Minibinder variants against a Rhodococcus Rv3235 family protein

Let's begin with a cysteine. It is the only one in our target sequence, from a Rhodococcus Rv3235 family protein, and it sits among the strands against which a 76-residue minibinder lays two helices.

Here is the target: MLRRPRKTPHNGTSPSTGFTHAPEPRLVGADIFWNRSLRLVLETVDRRRNPRQLKGVLTPSALEVVARLYTSDFSARKLGGAAVHRTHLQAVSESTAEVCATYTRGTQTFAVAGRIDHTDETGWTVTALHVV

And here is the starting binder: MNFNFKTFNEAFEFFIEVGKELSEEFKDDPKAFDRLERKNGSLAAEAVDRYIDGEDLNEAVEDFMKELLEEIEEVQ

Co-folded model of the target and the binder:
């Protein structure tokens, strides 16, 4: 369990009742993982990376989406290589986030959305992926 | 038309479904399909940008659909 030893000023009046952060779940490392995974996905869709290299990063269902695009002759690939423009992560819980991004090819902008999940067994993985 | 998506992924699945409908509708007109597929992609990206900027998700989807329908009418 990743628990930072941050000192919280606790005056002892109500020691255990939601004193610590009761706000939205905090996703340690989720943002770093999404940005890295997105780069790998876009490189693969552009045929600069073999889809098998995404095993363990994407679940089989998410990997299938990327593999289909890898083999497809979709017209937008001719506009140029994909470059990440913006990324966004919305926490659903401490172990789940909805993610999205925009990327460019030439002068045109496109989008991707998905979900990432964390387990102790696998760490973070991309569990759903949609590419427009 | 009212959209009531609760999450961004729901709206994005809708963008995917629209793309599938365009593929079926225009399968016999590859130039029209190519134009509409690229428009669908760019409009989806606009909706994502607006969402990231904190705008209302369902307003962005309404504008997506309005503009796409206008483009569909133009390819006739």
């Amino acid at each position: 369990m990743l628990r930072r030893p941050r000192k919280t000023p606790h005056n002892g009046t109500s020691p255990s009742t939601g004193f610590t952060h009761a706000p939205e779940p905090r996703l340690v490392g989720a943002d770093i993982f999404w940005n890295r995974s997105l780069r790998l996905v876009l490189e693969t869709v552009d045929r600069r990376r073999n889809p098998r290299q995404l095993k363990g990063v994407l679940t089989p269902s998410a990997l299938e989406v990327v593999a289909r695009l890898y083999t497809s002759d979709f017209s937008a690939r001719k506009l140029g290589g994909a470059a990440v423009h913006r990324t966004h992560l919305q926490a659903v819980s401490e172990s789940t986030a909805e993610v999205c991004a925009t990327y460019t090819r030439g002068t045109q902008t496109f989008a991707v959305a998905g979900r990432i999940d964390h387990t102790d067994e696998t760490g973070w993985t991309v569990t759903a992926l949609h590419v427009v | 038309m009212n959209f009531n998506f609760k999450t961004f992924n729901e709206a994005f699945e809708f963008f995917i479904e629209v793309g599938k409908e365009l593929s079926e509708e225009f399968k016999d007109d590859p130039k029209a399909f190519d134009r509409l597929e690229r428009k669908n992609g760019s409009l989806a990206a606009e909706a994502v940008d607006r969402y990231i900027d904190g705008e209302d998700l369902n307003e962005a989807v309404e504008d997506f659909m309005k503009e796409l329908l206008e483009e569909i009418e133009e390819v006739q």

All the structures and effects that follow come from computation, not from experiment. Each mutant is built on the best design so far, which we'll call the reference, and is compared with it.

1. We start in the binder's first helix with I16L, where isoleucine rests against the target's His130 and Val132. With I16L, the binder is predicted to bind about as tightly as before. Leucine reaches the same partners, so either branching pattern seems to fit. We keep Ile16.

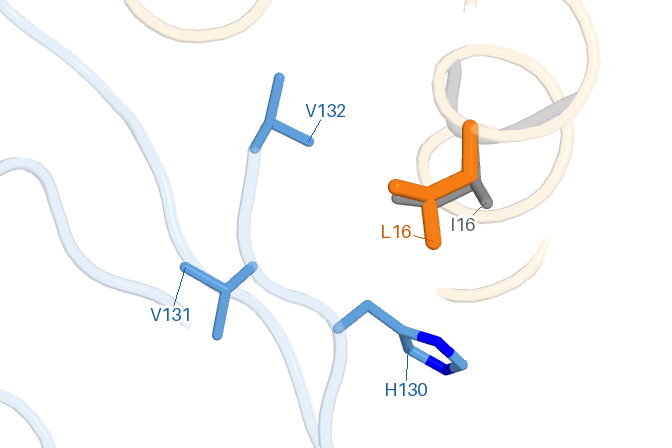
I16L beside target His130, Val131 and Val132, with the old side chain gray, the new one orange and target residues blue. These views use one predicted model apiece and draw its polar contacts as dashes; the text counts only contacts that most of the models share.

2. In the second helix, I52D replaces an isoleucine lying against the target's Arg86, His88 and Cys100. Here's the takeaway: predicted binding deteriorates sharply. No reliable bound arrangement emerges, but aspartate probably pays heavily for burying its charge by the cysteine, even with an arginine nearby. Ile52 stays.

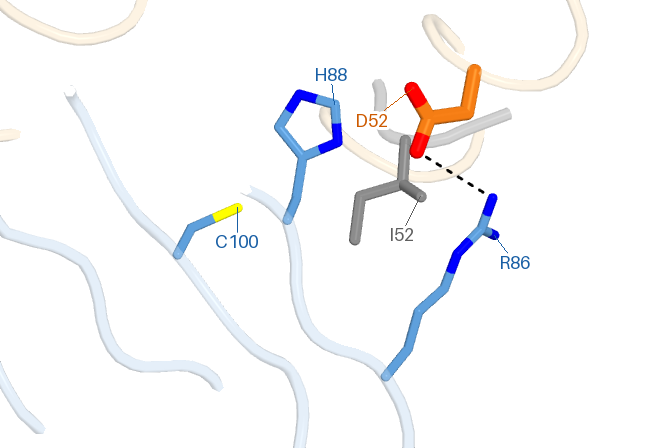
I52D with target Arg86, His88 and Cys100.

3. E37R reverses the charge of a second-helix glutamate that only grazes the target's Ser75. The predicted consequence is weakened binding. The arginine finds no lasting partner; elsewhere, binder Arg38 leaves target Leu79, while binder Thr7 gains a hydrogen bond to target Glu98. Repulsion between the neighboring arginines is one possible cause. We keep Glu37.

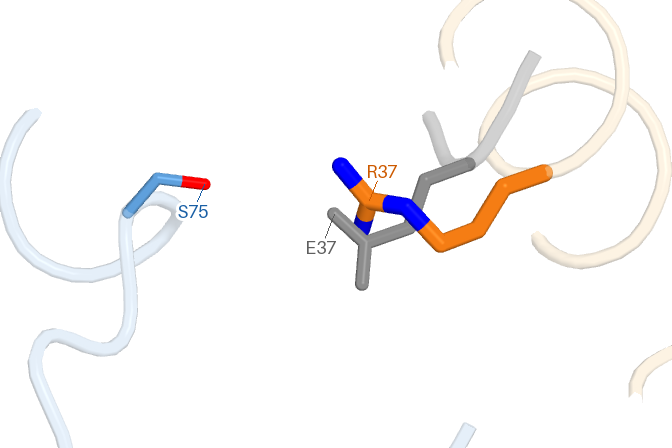
E37R with target Ser75.

4. Now take F8L, in the first helix, where phenylalanine covers the target's Cys100 and Ala113. Carrying F8L, the modelled complex appears more stable than the reference. Leucine keeps both partners, binder Phe15 now meets target Val132, and binder Arg38 meets target Ser75. Perhaps the smaller side chain lets the helices settle more comfortably. This mutant becomes the reference.

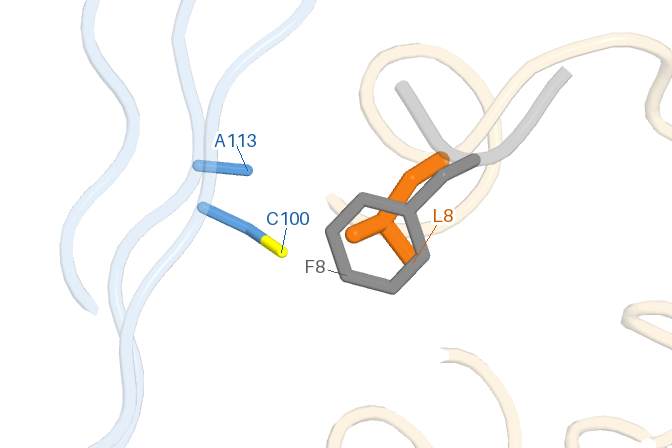
F8L with target Cys100 and Ala113.

5. Along the same helix, E13N replaces a glutamate that leans on the target's His130. Introduced into the binder, it compromises predicted affinity. Asparagine scarcely reaches the histidine, and binder Arg38 loses target Ser75. The side chain is both shorter and uncharged, and either difference could matter. Glu13 stays.

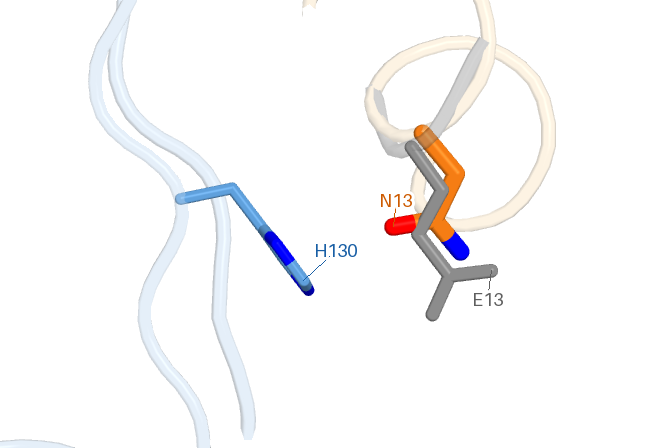
E13N with target His130.

6. T7N changes a loop threonine, just before the first helix, that touches the target's Glu98. In this binder, it is a neutral change for predicted binding. Asparagine keeps the contact and adds a hydrogen bond to that glutamate, while binder Arg38 loses target Ser75. The new bond may do little more than replace one to water. We keep Thr7.

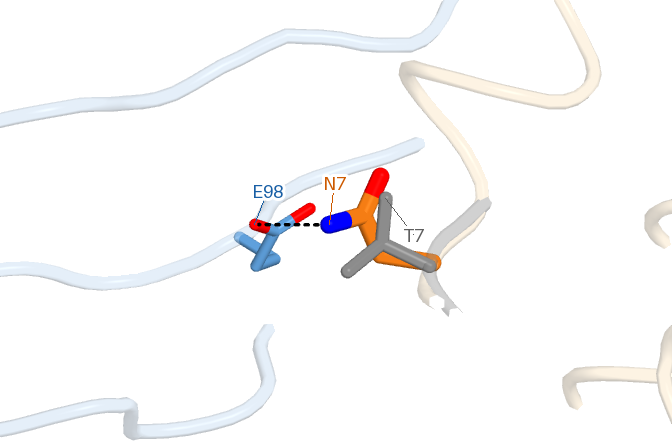
T7N with target Glu98.

7. Back in the second helix, A45N replaces an alanine that sits against the target's Thr109 and Phe110. With A45N, the binder is predicted to bind more tightly. Asparagine keeps those partners, reaches target Thr102 and hydrogen bonds to the backbone of Phe110. Nearby, binder Ser42 forms a backbone-to-backbone hydrogen bond with target Thr109, and binder Arg38 settles against target Gln108. The gain plausibly comes from satisfying this strand's available backbone groups. We carry Asn45 forward.

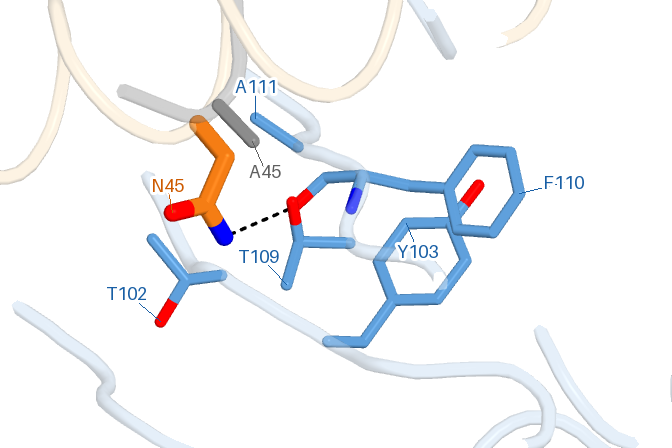
A45N with target Thr102, Thr109 and Phe110.

8. N45D turns that amide, bonded to the backbone of target Phe110, into a carboxylate. The takeaway here is that computed binding deteriorates severely. There is no trustworthy complex to inspect. Aspartate has nearly the same shape, but its side chain cannot donate a hydrogen bond, and it would probably bury a charge where alanine and asparagine are neutral. Asn45 stays.

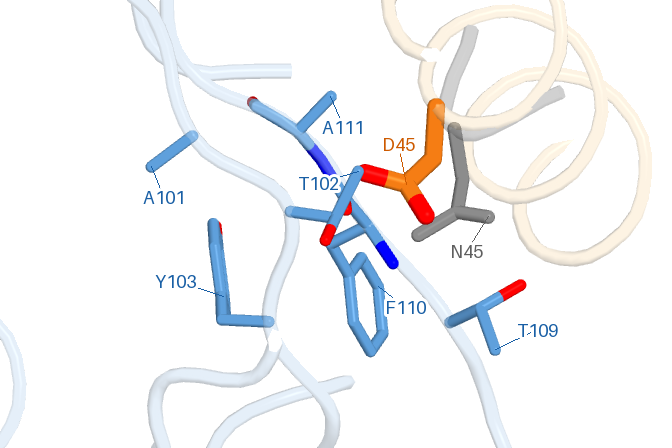
N45D laid onto the reference pose, with target Thr102, Thr109 and Phe110.

9. F12Y adds a hydroxyl to a first-helix ring nestled among the target's Ala111, Val112, Ala113, His130 and Val132. The expected consequence is greatly weakened binding. This mutant cannot be placed on the target with confidence. A reasonable reading is that the largely nonpolar pocket offers the hydroxyl neither room nor a partner. We keep Phe12.

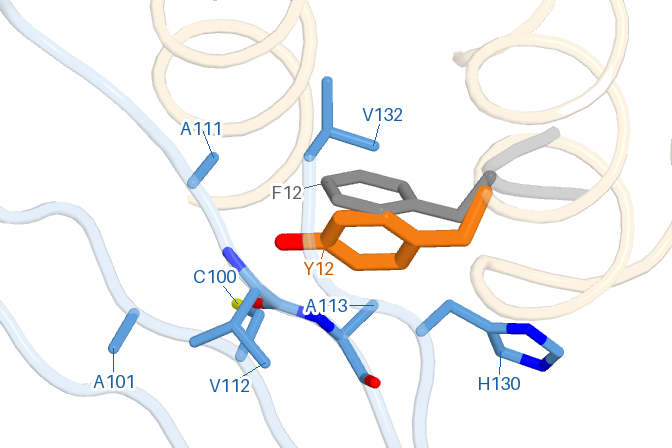
F12Y laid onto the reference pose, with target Ala111, Val112, Ala113, His130 and Val132.

10. Now we have two substitutions together, N9K and D29N. In the first helix, Asn9 hydrogen bonds to the target's Gly114 backbone and to its His130; binder Asp29, in a loop, has no regular partner on the target. Carrying both, the modelled complex appears far less stable than the reference. Lysine still touches the histidine but makes neither bond, and Asn29 remains unengaged. The lost bonds are the likelier cause, though the pair doesn't separate the effects. Neither is kept.

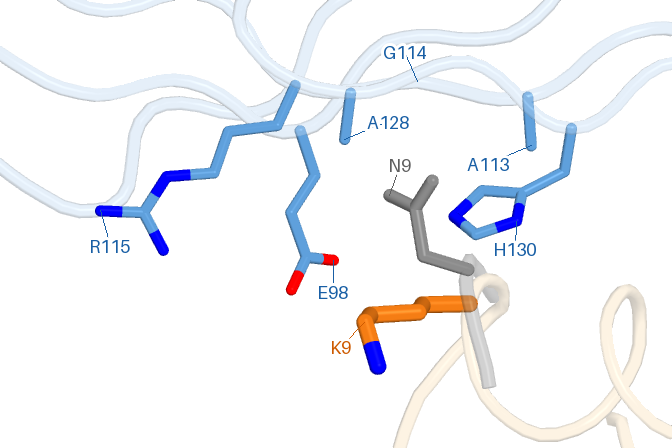
N9K with target Glu98, Gly114 and His130.

11. E13H and I52M change one residue in each helix: the glutamate against target His130, and the isoleucine against target Arg86, His88 and Cys100. Introduced together, they leave predicted affinity badly compromised. His13 keeps its partner, and Met52 extends its reach to target Thr87 and Ala101. But binder Leu8 loses target Ala113, binder Asn9 no longer lies against target His130, and binder Asp34 loses its hydrogen bond to target Ser75. Either substitution might disturb the wider fit, so we retain the reference.

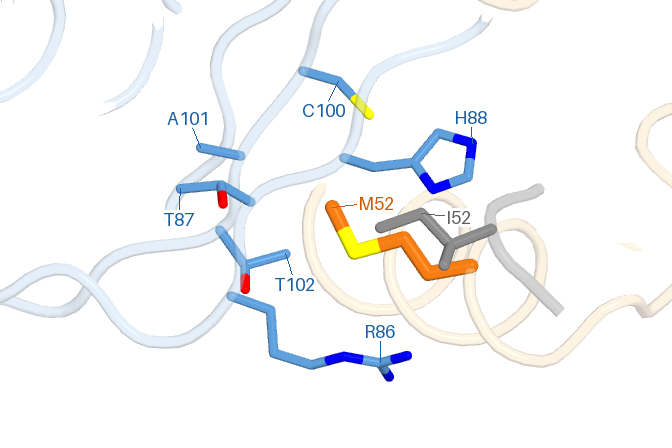
I52M with target Arg86, Thr87, His88, Cys100 and Ala101.

12. N9H, on its own, revisits the asparagine bonded to the target's Gly114 and His130. In this binder, it is a setback for predicted binding. The new histidine bonds to target His130 but loses Gly114, as lysine does. That suggests the short amide is valuable for the way it meets the target's backbone. Asn9 stays.

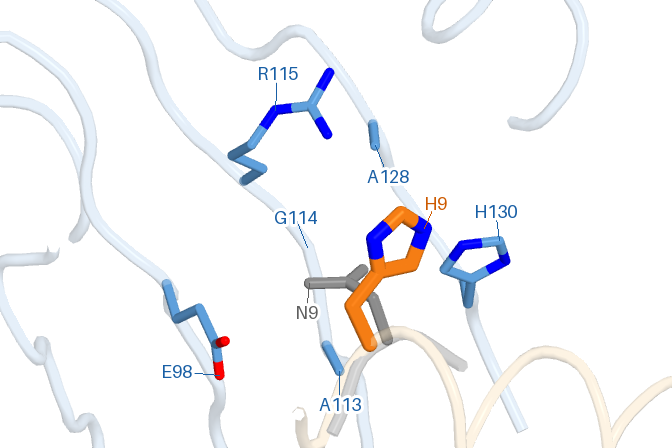
N9H with target Glu98, Gly114 and His130.

13. E37Y and A44S both lie in the second helix, where the glutamate skims target Ser75 and the alanine rests on target Val132. With this pair, the binder is predicted to bind much less tightly. Tyrosine finds no stable contact, and serine hardly meets the valine. The binder also shifts, its Asn9 easing off target His130 and its Asp34 losing the bond to target Ser75. A hydroxyl may suit the valine poorly, but the tyrosine could share the blame. We keep neither.

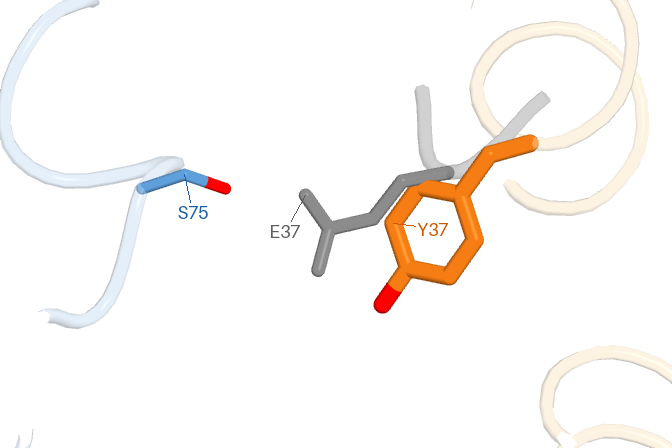
E37Y with target Ser75.

14. I16L comes up again, now alongside Leu8 and Asn45, with the isoleucine still against the target's His130 and Val132. Here's the takeaway: predicted binding holds steady. Leucine again keeps both contacts, so the two side chains look interchangeable in both backgrounds. The reference is unchanged.

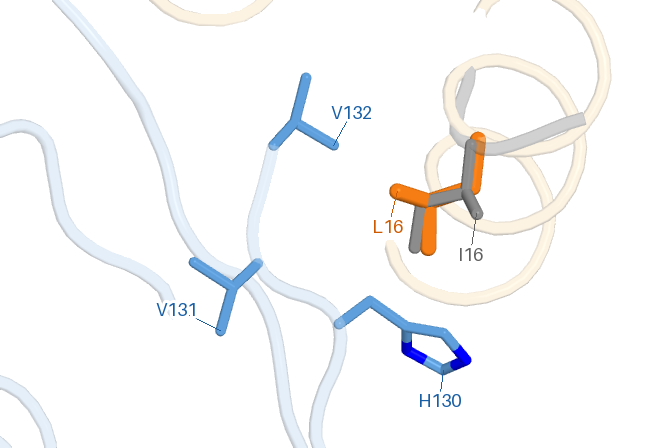
I16L with target His130, Val131 and Val132.

15. G41Q and A47V come together in the second helix. The glycine only brushes the target's Thr109, Phe110, Ala111 and Val132, and the alanine has no consistent contact. Carrying both, the computed complex appears more stable than the reference. Glutamine lies against target Phe110 and Val132 and hydrogen bonds to the latter's backbone, while Val47 stays out of contact. Binder Ile16 gains target Val131, although the hydrogen bonds from binder Asn9 to target His130 and from binder Ser42 to target Thr109 disappear. Filling the space over the glycine may help, as may a steadier helix, but we cannot credit either substitution alone. Both go forward.

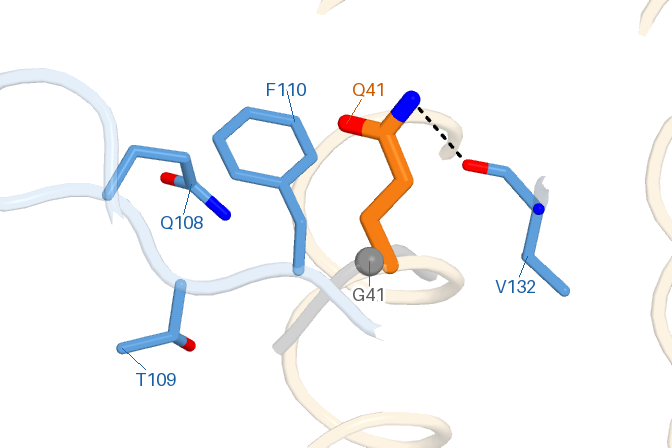
G41Q with target Gln108, Thr109, Phe110 and Val132.

16. F15W enlarges a first-helix ring touching target Val132, and D49S replaces a second-helix aspartate that forms a salt bridge with target Arg86. The predicted consequence is weakened binding. Tryptophan still meets the valine, but serine makes only glancing contact with target Arg86 and Thr102. Binder Ile16 loses target Val131, and binder Gln41 loses its bond to target Val132. The missing salt bridge and crowding by the larger ring could both contribute. Neither is kept.

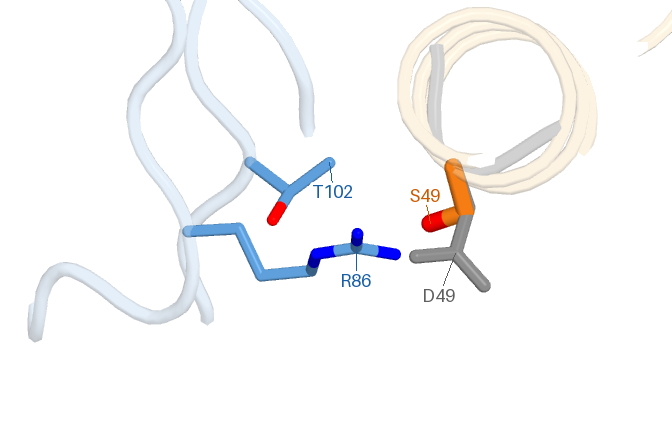
D49S with target Arg86 and Thr102.

17. Y51T removes a second-helix ring at the fringe of the target's His88 and Gln90. Introduced into the binder, it leaves predicted affinity essentially conserved. Threonine makes no persistent contact, the binder shifts, and its Asn9 regains the hydrogen bond to target His130. The ring apparently adds little to the interface. We stay with Tyr51.

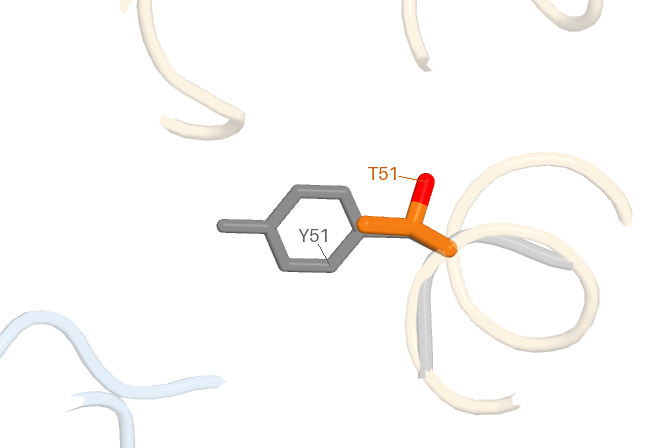
Y51T, with the earlier binder laid onto the new pose and no target residue close enough to draw.

18. S42E puts a charge on the second helix, where serine lightly touches the target's Gln108 and Thr109. In this binder, it is a neutral change for computed binding. Glutamate just grazes Thr109, and here too binder Asn9 bonds to target His130. The carboxylate probably remains in water, at little cost or benefit. Ser42 stays.

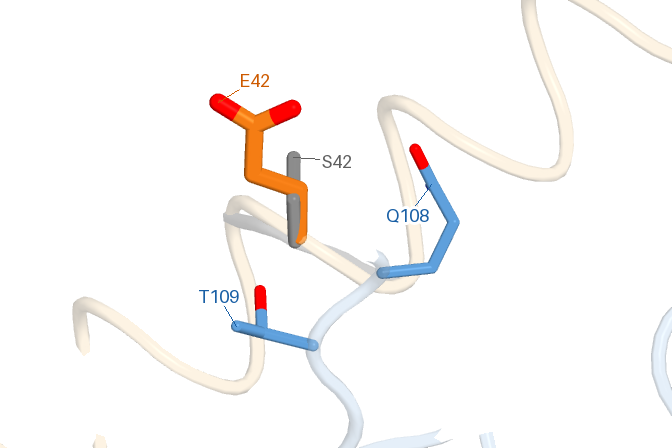
S42E with target Gln108 and Thr109.

The best design overall is therefore mutant 15, which carries F8L, G41Q, A45N and A47V. It is predicted to bind far better than the starting binder, and its interface is modelled with confidence.

Here is its sequence: MNFNFKTLNEAFEFFIEVGKELSEEFKDDPKAFDRLERKNQSLANEVVDRYIDGEDLNEAVEDFMKELLEEIEEVQ

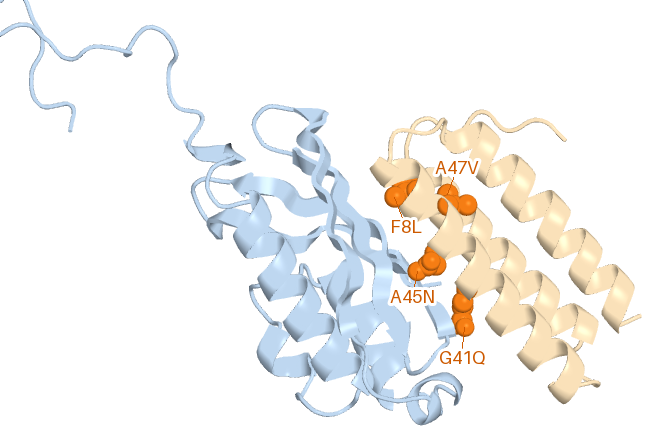
The whole final complex, with the target pale blue, the binder pale orange and the side chains that differ from the start as orange spheres.

So what does this target want? The predictions favor a closely fitted nonpolar center. That means the binder's Phe12 in the pocket around target Ala111 and Ala113, and its Leu8, Val48 and Ile52 around target Cys100. The binder's Phe15, Ala44 and either isoleucine or leucine at position 16 gather around target Val132.

Around that center, they favor neutral amides that reach the target's backbone: binder Asn9 to Gly114, Asn45 to Phe110, and Gln41, tested only with Val47, to Val132. They also favor keeping the binder's acids, with Glu13 by target His130, Asp49 and Asp53 by target Arg86, and Glu37 despite its faint contact. Binder positions 7, 42 and 51 look more forgiving.

Finally, the predictions argue against aspartate at binder position 45 or 52, tyrosine at 12, arginine at 37, and larger side chains at 9 that give up the hydrogen bond to the target's backbone.